Side-chain replacements in a nanobody against a Brevundimonas head-tail adaptor protein

The target is the head-tail adaptor protein of an unclassified Brevundimonas: MPGAGELRNRVRFDQRGEDDNGDPLGDWEPGKTVWTQVKWLRGSEAAVSQRLEGKQPVALVIRTSAAARLIGPGFRAVAISGRDVVAGTEFNITAVSPAKEAGFIDILAVAGQAAG

The starting nanobody, numbered sequentially along its chain like the target, is: QVQLVESGGGLVQAGGSLRLSCAASGRTSSIRVTGWFRQAPGKEREIVGAIYLLSEDTYYADSVRGRVTISRDYAQNTVYLQMNSLKPEDTAVYYCAAARRYRKEPQTSPSDYDYWGQGTQVTVSS

A model of the two together, with the target as the first chain:
Amino acid sequence: MPGAGELRNRVRFDQRGEDDNGDPLGDWEPGKTVWTQVKWLRGSEAAVSQRLEGKQPVALVIRTSAAARLIGPGFRAVAISGRDVVAGTEFNITAVSPAKEAGFIDILAVAGQAAG
Amino acid sequence: QVQLVESGGGLVQAGGSLRLSCAASGRTSSIRVTGWFRQAPGKEREIVGAIYLLSEDTYYADSVRGRVTISRDYAQNTVYLQMNSLKPEDTAVYYCAAARRYRKEPQTSPSDYDYWGQGTQVTVSS
């Protein structure tokens, strides 16, 4: 259950524009940095497959807001700081769902190496 | 398929203030950057400033720096241009414009923008 103490990482959610076909257009626009709970997922068959491909599945939990409701597959997340992340780690968002606890959303993503 | 409508133009004395509005409708979720431009008679359209949708960072042209502020009402899909300490040389038709593309470099050229409003006249009397 995410309380204020559980949201202890700073994560920025960036967006990229789309052309008429829905393909990416332009650079990543940096968004606002928000307090985020980072839950590293392990033990599932999908999680193991992604780790073999050099990806790490995660759940990013944030409070609901008007801006948060816009987050979807056209976004990425970037770790800024926190106890549970390496700064600079990029997360490719794969899905968004309501969290079990009201007032929060779960953002499913995969982490790769921080860009060099 | 985005429509932009400017409002708030008019006649104002030098030293006065005006706030222009740019209301967006249609597929507004595709907009990443909103810019304000102006065109005085016989001159080319020039940037006044821009606001980036996600970060709300702003850019202002040197000719207006310190006298204008761009802000956004996220809920109403409206961008504002607050102009203070107006001068006769600010007299122009003011346009809002919107772009689907974000670029790290300031988007100061009219060709960077995909959608345009009809313009609103601002006249500053001496």

All structures and binding effects here are predicted from computer-built interfaces, not measured.

Round 1 makes the replacement Y52L in CDR2, and predicted binding is essentially unchanged. Tyr52 only grazes target Glu29, and leucine does the same, so the aromatic ring seems to offer nothing special. The starting design remains the parent, the best design so far and the basis for the next round.

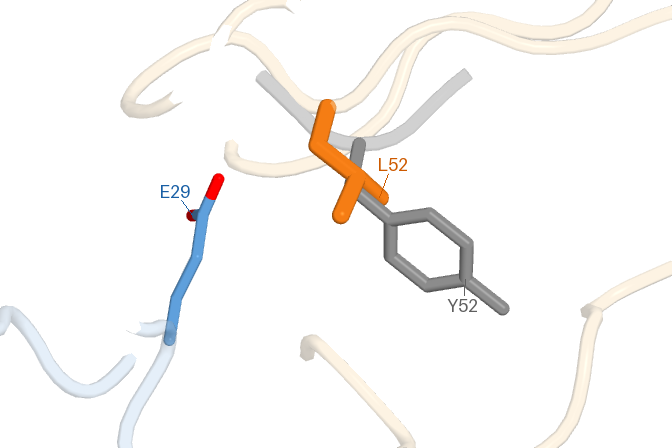
Y52L beside target Glu29, with the old side chain in gray, the new one in orange and the target in blue. The close-ups each come from a single predicted structure, whose polar contacts are dashed; the text counts only contacts that most of the models share.

Round 2 tries Y52V, and the modelled interaction gets weaker. The variant cannot be placed reliably on the target, so its contacts offer no explanation. Since leucine is tolerated, valine's shorter, beta-branched shape may be at fault. Tyr52 stays.

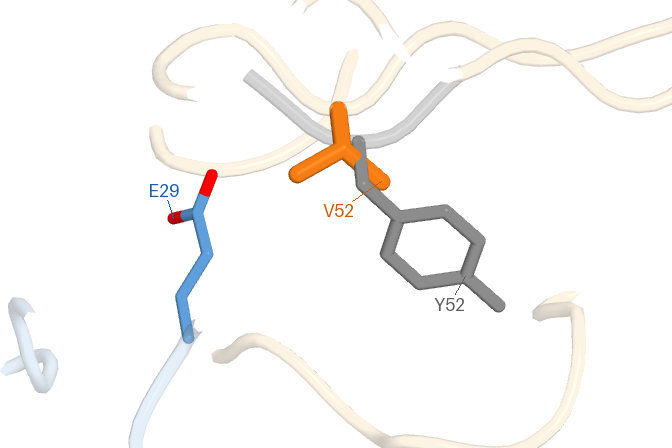
Y52V, with target Glu29.

Round 3 combines S55G in CDR2 with R101V and Y102D in CDR3, a set predicted to diminish binding sharply. In the parent, Ser55 lies at the edge of the interface, Arg101 rests on target Leu25 and Gly26, and Tyr102 runs along target Asp27 to Pro30, pairing its backbone with Asp27. The variant has no dependable binding geometry and is dropped. An aspartate near target Asp27 and Glu29 could be repelled, but the three effects cannot be separated here.

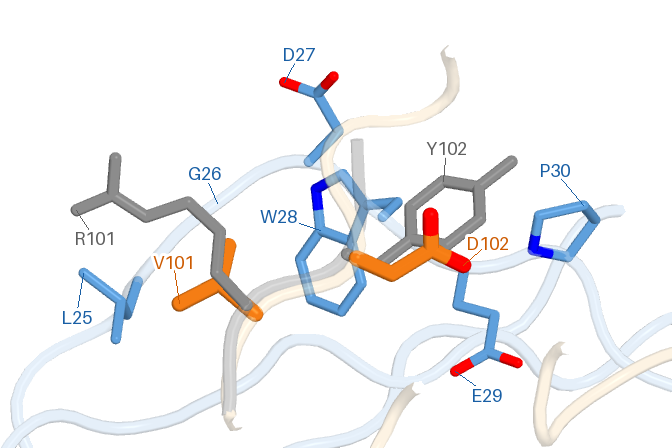
Y102D and R101V laid onto the parent's pose, along target Leu25 to Pro30.

Round 4 takes R101V alone, and the result is expected to be a weaker binder than the parent, which is kept. The pose is again uncertain, though valine may be too short to cover target Leu25 and Gly26 as arginine does. The loss is smaller than in round 3, suggesting that S55G, Y102D or both add harm there.

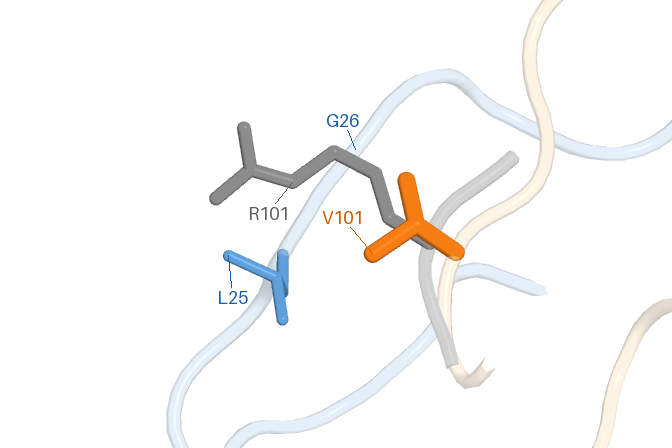
R101V, with target Leu25 and Gly26.

In round 5, Y52K is predicted to boost binding. Lysine, like tyrosine, only brushes target Glu29, but it brings a positive charge near that carboxylate, a plausible advantage over the neutral residues tried. The new contacts appear in CDR1, where binder Arg27 forms a salt bridge with target Glu18 and a hydrogen bond to the Asp19 backbone, and binder Arg32 hydrogen-bonds to target Gln15. This variant becomes the parent.

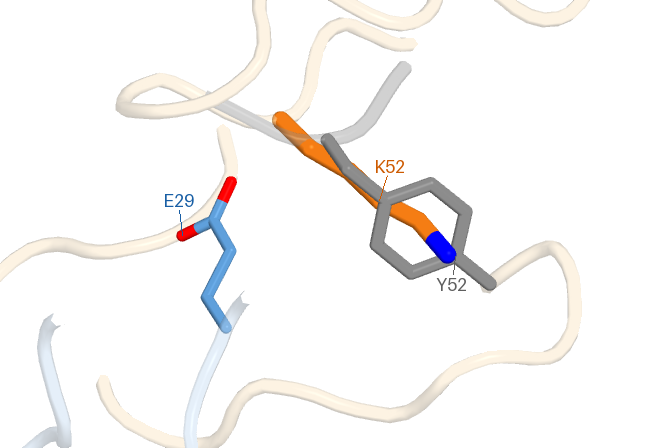
Y52K, with target Glu29.

Round 6 brings S29L in CDR1, L54W in CDR2 and R103Q in CDR3, and the modelled interface improves. Leu54 lies against target Asp14, Gln15, Glu29, Gly31 and Phe75. Tryptophan keeps Gln15, Gly31 and Phe75, reaches Lys32 and the hydrophobic Ala67, Leu70 and Ile71, and hydrogen-bonds to the backbone of target Phe13. Its own backbone hydrogen bond moves from target Glu29 to Lys32.

Binder Leu29 makes only glancing contact, and position 103 has no consistent partner before or after. Binder Arg32 trades its bonds to target Gln15 and Glu29 for the Arg16 backbone and Glu18, while binder Lys52 settles against Glu29 and binder Arg27 loses its bond to target Asp19. An indole filling a hydrophobic patch is an attractive explanation, but L54W is not tested alone. All three replacements carry forward.

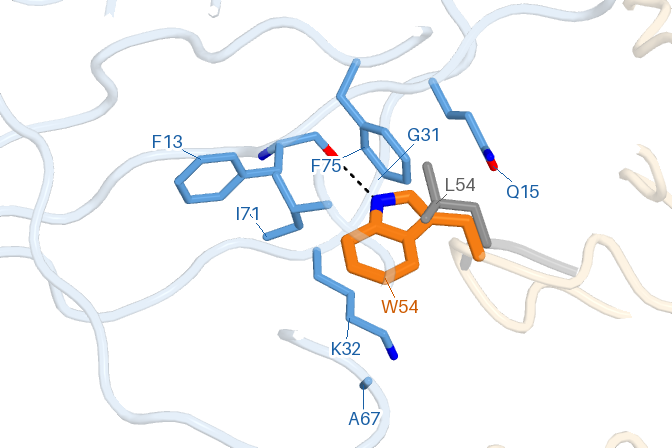
L54W among target Phe13, Gln15, Gly31, Lys32, Ala67, Ile71 and Phe75.

With Y102F in round 7, the modelled interaction gets stronger. In the current parent, Tyr102 sits against target Gln15, Arg16 and Glu29 and hydrogen-bonds to Gln15. Phenylalanine gives up that bond and keeps the packing, while binder Ser55 closes onto target Gly31 and binder Arg32 leaves target Gly17. The ring appears to be what counts, and the hydroxyl may not repay the cost of shedding its water. Phe102 joins the parent.

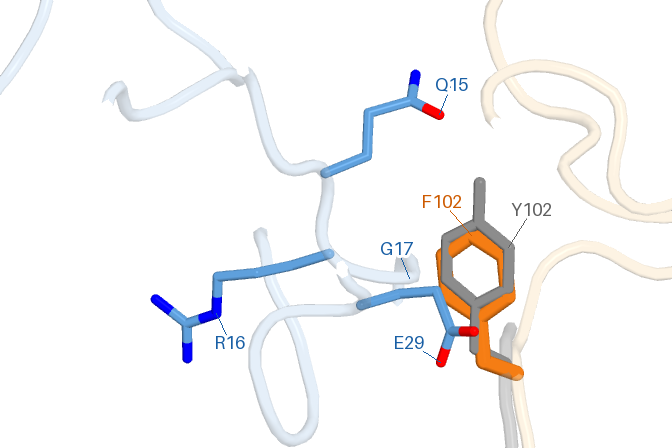
Y102F, with target Gln15, Arg16, Gly17 and Glu29.

Round 8 puts R32Y into CDR1, and the modelled interface deteriorates. Tyrosine still lies against target Gln15 and Glu18 and adds Gly17, but a hydrogen bond replaces the salt bridge to Glu18, and the bond to the Arg16 backbone disappears. Packing apparently does not make up for the charged guanidinium, and binder Arg32 is retained.

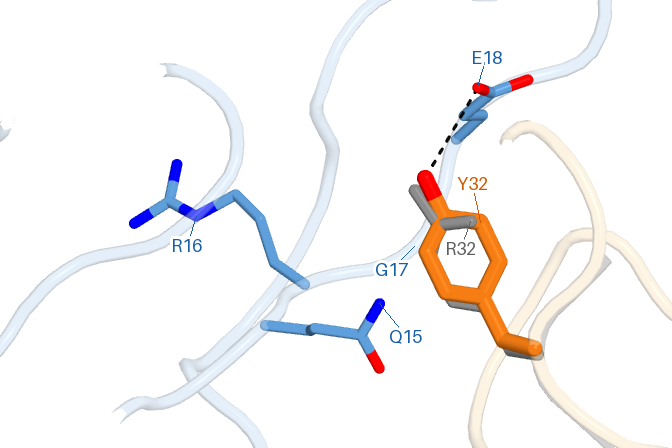
R32Y beside target Gln15 to Glu18.

Round 9 introduces S30N, R32T and R101Y, giving what is expected to be a much weaker binder. Asn30 is as peripheral as the serine was, and Tyr101 preserves the contact with target Leu25 while adding Gly26. Thr32 loses arginine's bonds to target Arg16 and Glu18, and binder Lys52 also loses the salt bridge it makes to target Glu29 in the parent. The change at position 32 is a reasonable suspect given round 8, though it is not isolated. The parent stands.

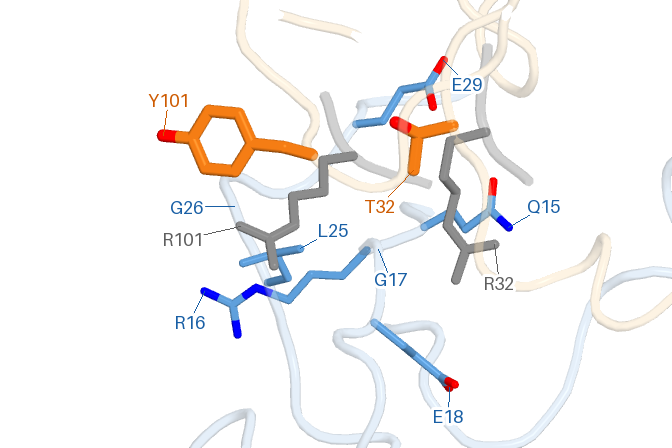
R32T and R101Y, with target Gln15 to Glu18, Leu25, Gly26 and Glu29.

Round 10 alters CDR3 with R100D, F102N and K104N, and the modelled interaction gets far weaker. Arg100 has a backbone pairing with target Glu18, a hydrogen bond to the Asp19 backbone and a salt bridge with Asp20. Aspartate keeps none of these and is probably repelled by that acidic stretch. The nanobody shifts, and its Arg32 and Lys52 lose their salt bridges. Both new asparagines hydrogen-bond to target Asp27, but Asn102 gives up the ring's packing against target Gln15 and Arg16. The set is discarded.

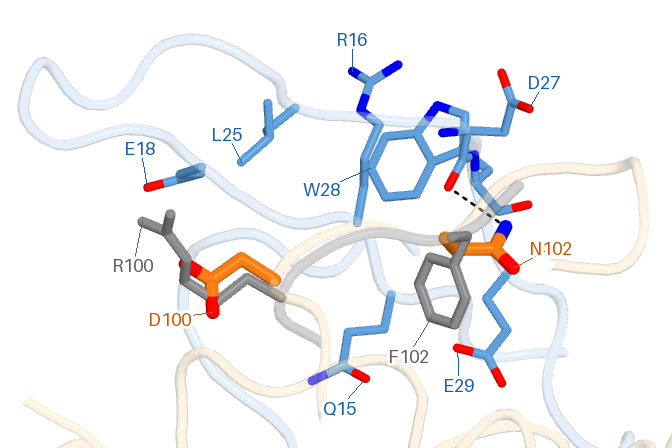
F102N and R100D, with target Gln15, Arg16, Glu18, Leu25 and Asp27 to Glu29.

In round 11, S55L, R101Q and F102S are together predicted to diminish binding greatly. Leu55 touches target Gly31 and Lys32, but its neighbour Trp54 comes away from Gly31, and framework Tyr74 loses its hydrogen bond to target Lys32. Gln101 stays on target Leu25 and bonds to its backbone. Ser102 exchanges the ring's broad contact for a hydrogen bond to target Glu29. The added polar bonds seem a poor trade for the lost packing, and none of the three is kept.

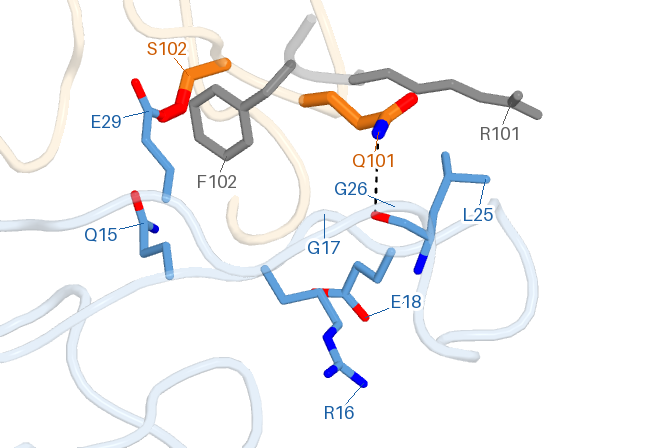
R101Q and F102S, with target Gln15 to Glu18, Leu25, Gly26 and Glu29.

Round 12 makes S30G, R32K and R100K, and the modelled interface deteriorates badly. Gly30 loses only a marginal contact. The lysine at binder position 32 keeps the salt bridge to target Glu18 but not the Gln15 packing or the Arg16 backbone bond, and Lys100 finds no lasting partner. Because charge is conserved, arginine's reach and multiple hydrogen-bond donors may be what is missing, although glycine could also loosen CDR1. The parent is unchanged.

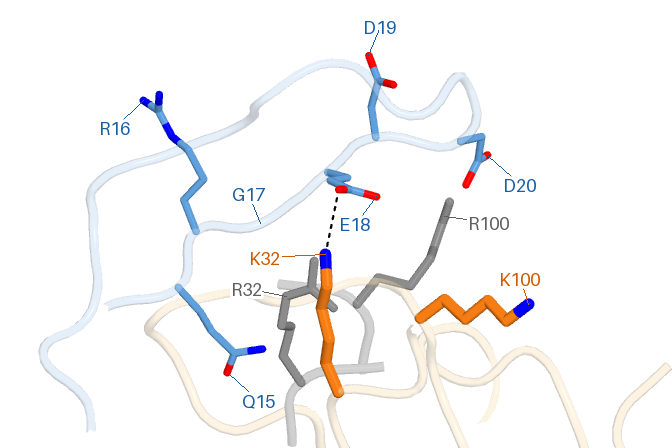
R32K and R100K along target Gln15 to Asp20.

Round 13 tests K52P, which is expected to give a far weaker binder. Lysine's packing and salt bridge with target Glu29 dwindle to a light touch. The whole pose moves, separating binder Arg32 from target Arg16 and Glu18 and breaking the bond from Trp54 to target Phe13. Beyond removing the charge, proline probably distorts the CDR2 backbone. Lys52 stays.

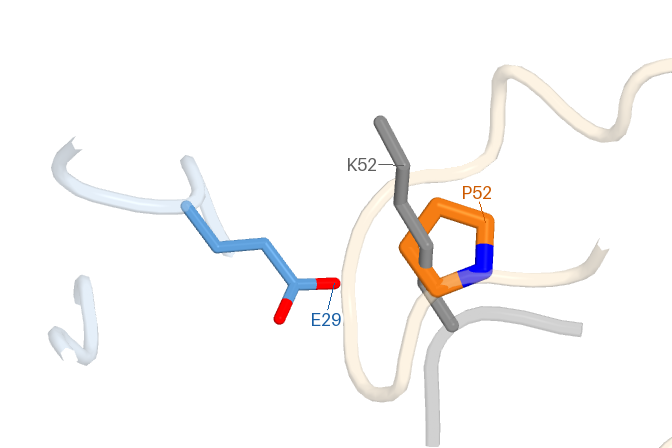
K52P, with target Glu29.

With R100W in round 14, the modelled interaction gets much weaker. Tryptophan merely skims target Glu18, Asp19 and Asp20, all of which arginine bonds to, and the salt bridges of binder Arg32 and Lys52 go as well. This single replacement suggests that Arg100 helps hold the wider interface in register, a job aromatic bulk cannot do on an acidic surface. Arg100 remains.

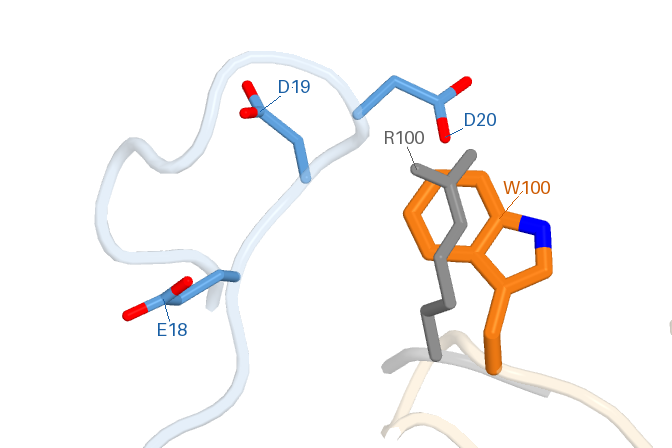
R100W beside target Glu18, Asp19 and Asp20.

Round 15 makes S55I, and it is predicted to diminish binding severely. Isoleucine meets target Gly31 just as serine does, but its neighbours both lose something: Trp54 its contact with Gly31, and Glu56 its salt bridge with target Lys32. Trp54 also leaves Gly31 in the Leu55 variant of round 11, so a bulky side chain here probably crowds the loop. The parent keeps Ser55.

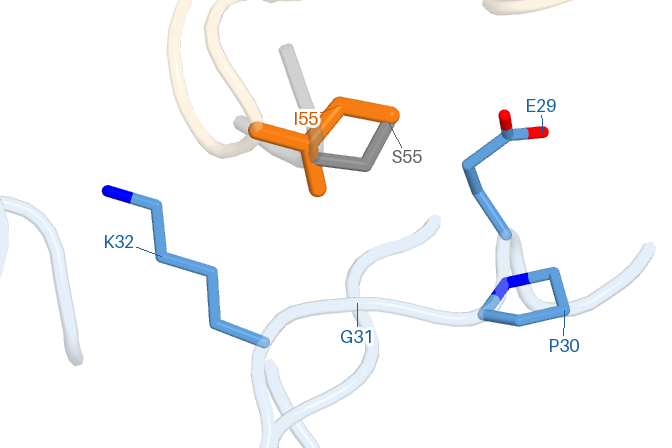
S55I beside target Glu29 to Lys32.

Round 16 combines L29K, S30L and R101P, and the modelled interface deteriorates steeply. Binder positions 29 and 30 lose their faint contacts, while Pro101 still meets target Leu25 and adds Gly17. Further off, Ser55 gains bonds to target Glu29, but binder Arg32 and Lys52 lose their salt bridges and Trp54 no longer rests on target Phe13. Proline may reshape CDR3, though the local contacts do not show which replacement is responsible. None is adopted.

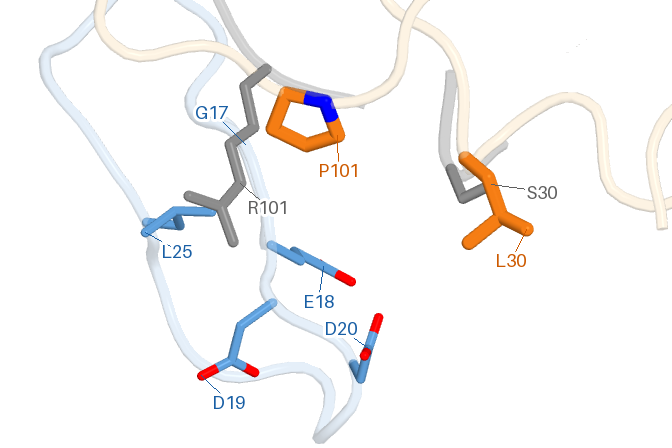
R101P and S30L, with target Gly17 to Asp20 and Leu25.

The best design is the parent from round 7, carrying S29L, Y52K, L54W, Y102F and R103Q. Its interface is modelled with confidence, and it is expected to be a much stronger binder than the starting nanobody.

Its sequence is: QVQLVESGGGLVQAGGSLRLSCAASGRTLSIRVTGWFRQAPGKEREIVGAIKLWSEDTYYADSVRGRVTISRDYAQNTVYLQMNSLKPEDTAVYYCAAARRFQKEPQTSPSDYDYWGQGTQVTVSS

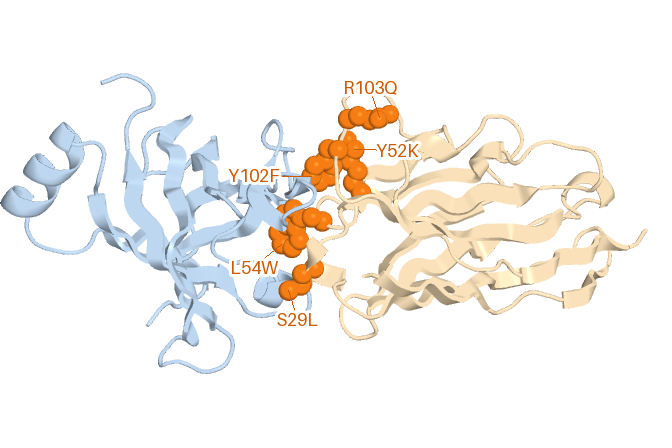
The final complex, with the target in pale blue, the binder in pale orange and the side chains that differ from the start as orange spheres.

The predictions favor a binder that meets this target's acidic residues with well-placed positive charges: Arg32 against target Glu18, Arg100 along target Glu18 to Asp20, and Lys52 against target Glu29. They also favor aromatic packing, with Phe102 across target Gln15, Arg16 and Glu29, and Trp54 in the patch formed by target Phe13, Ala67, Ile71 and Phe75, although the tryptophan's benefit is seen only as part of a set. Around these, a small Ser55 fits against target Gly31, Arg101 covers target Leu25, and Glu56 and framework Tyr74 hold target Lys32, with Tyr74 also leaning on target Ala66, Ala67 and Leu70.

The single replacements argue against valine or proline at binder position 52, isoleucine at 55, valine at 101, and aromatic substitutes for the arginines at 32 and 100. The combined ones argue, less directly, against small polar or acidic residues at 102, aspartate at 100, and treating lysine as interchangeable with arginine. Across the run, the models favor keeping the salt bridges and ring packing intact over gaining new hydrogen bonds at their expense.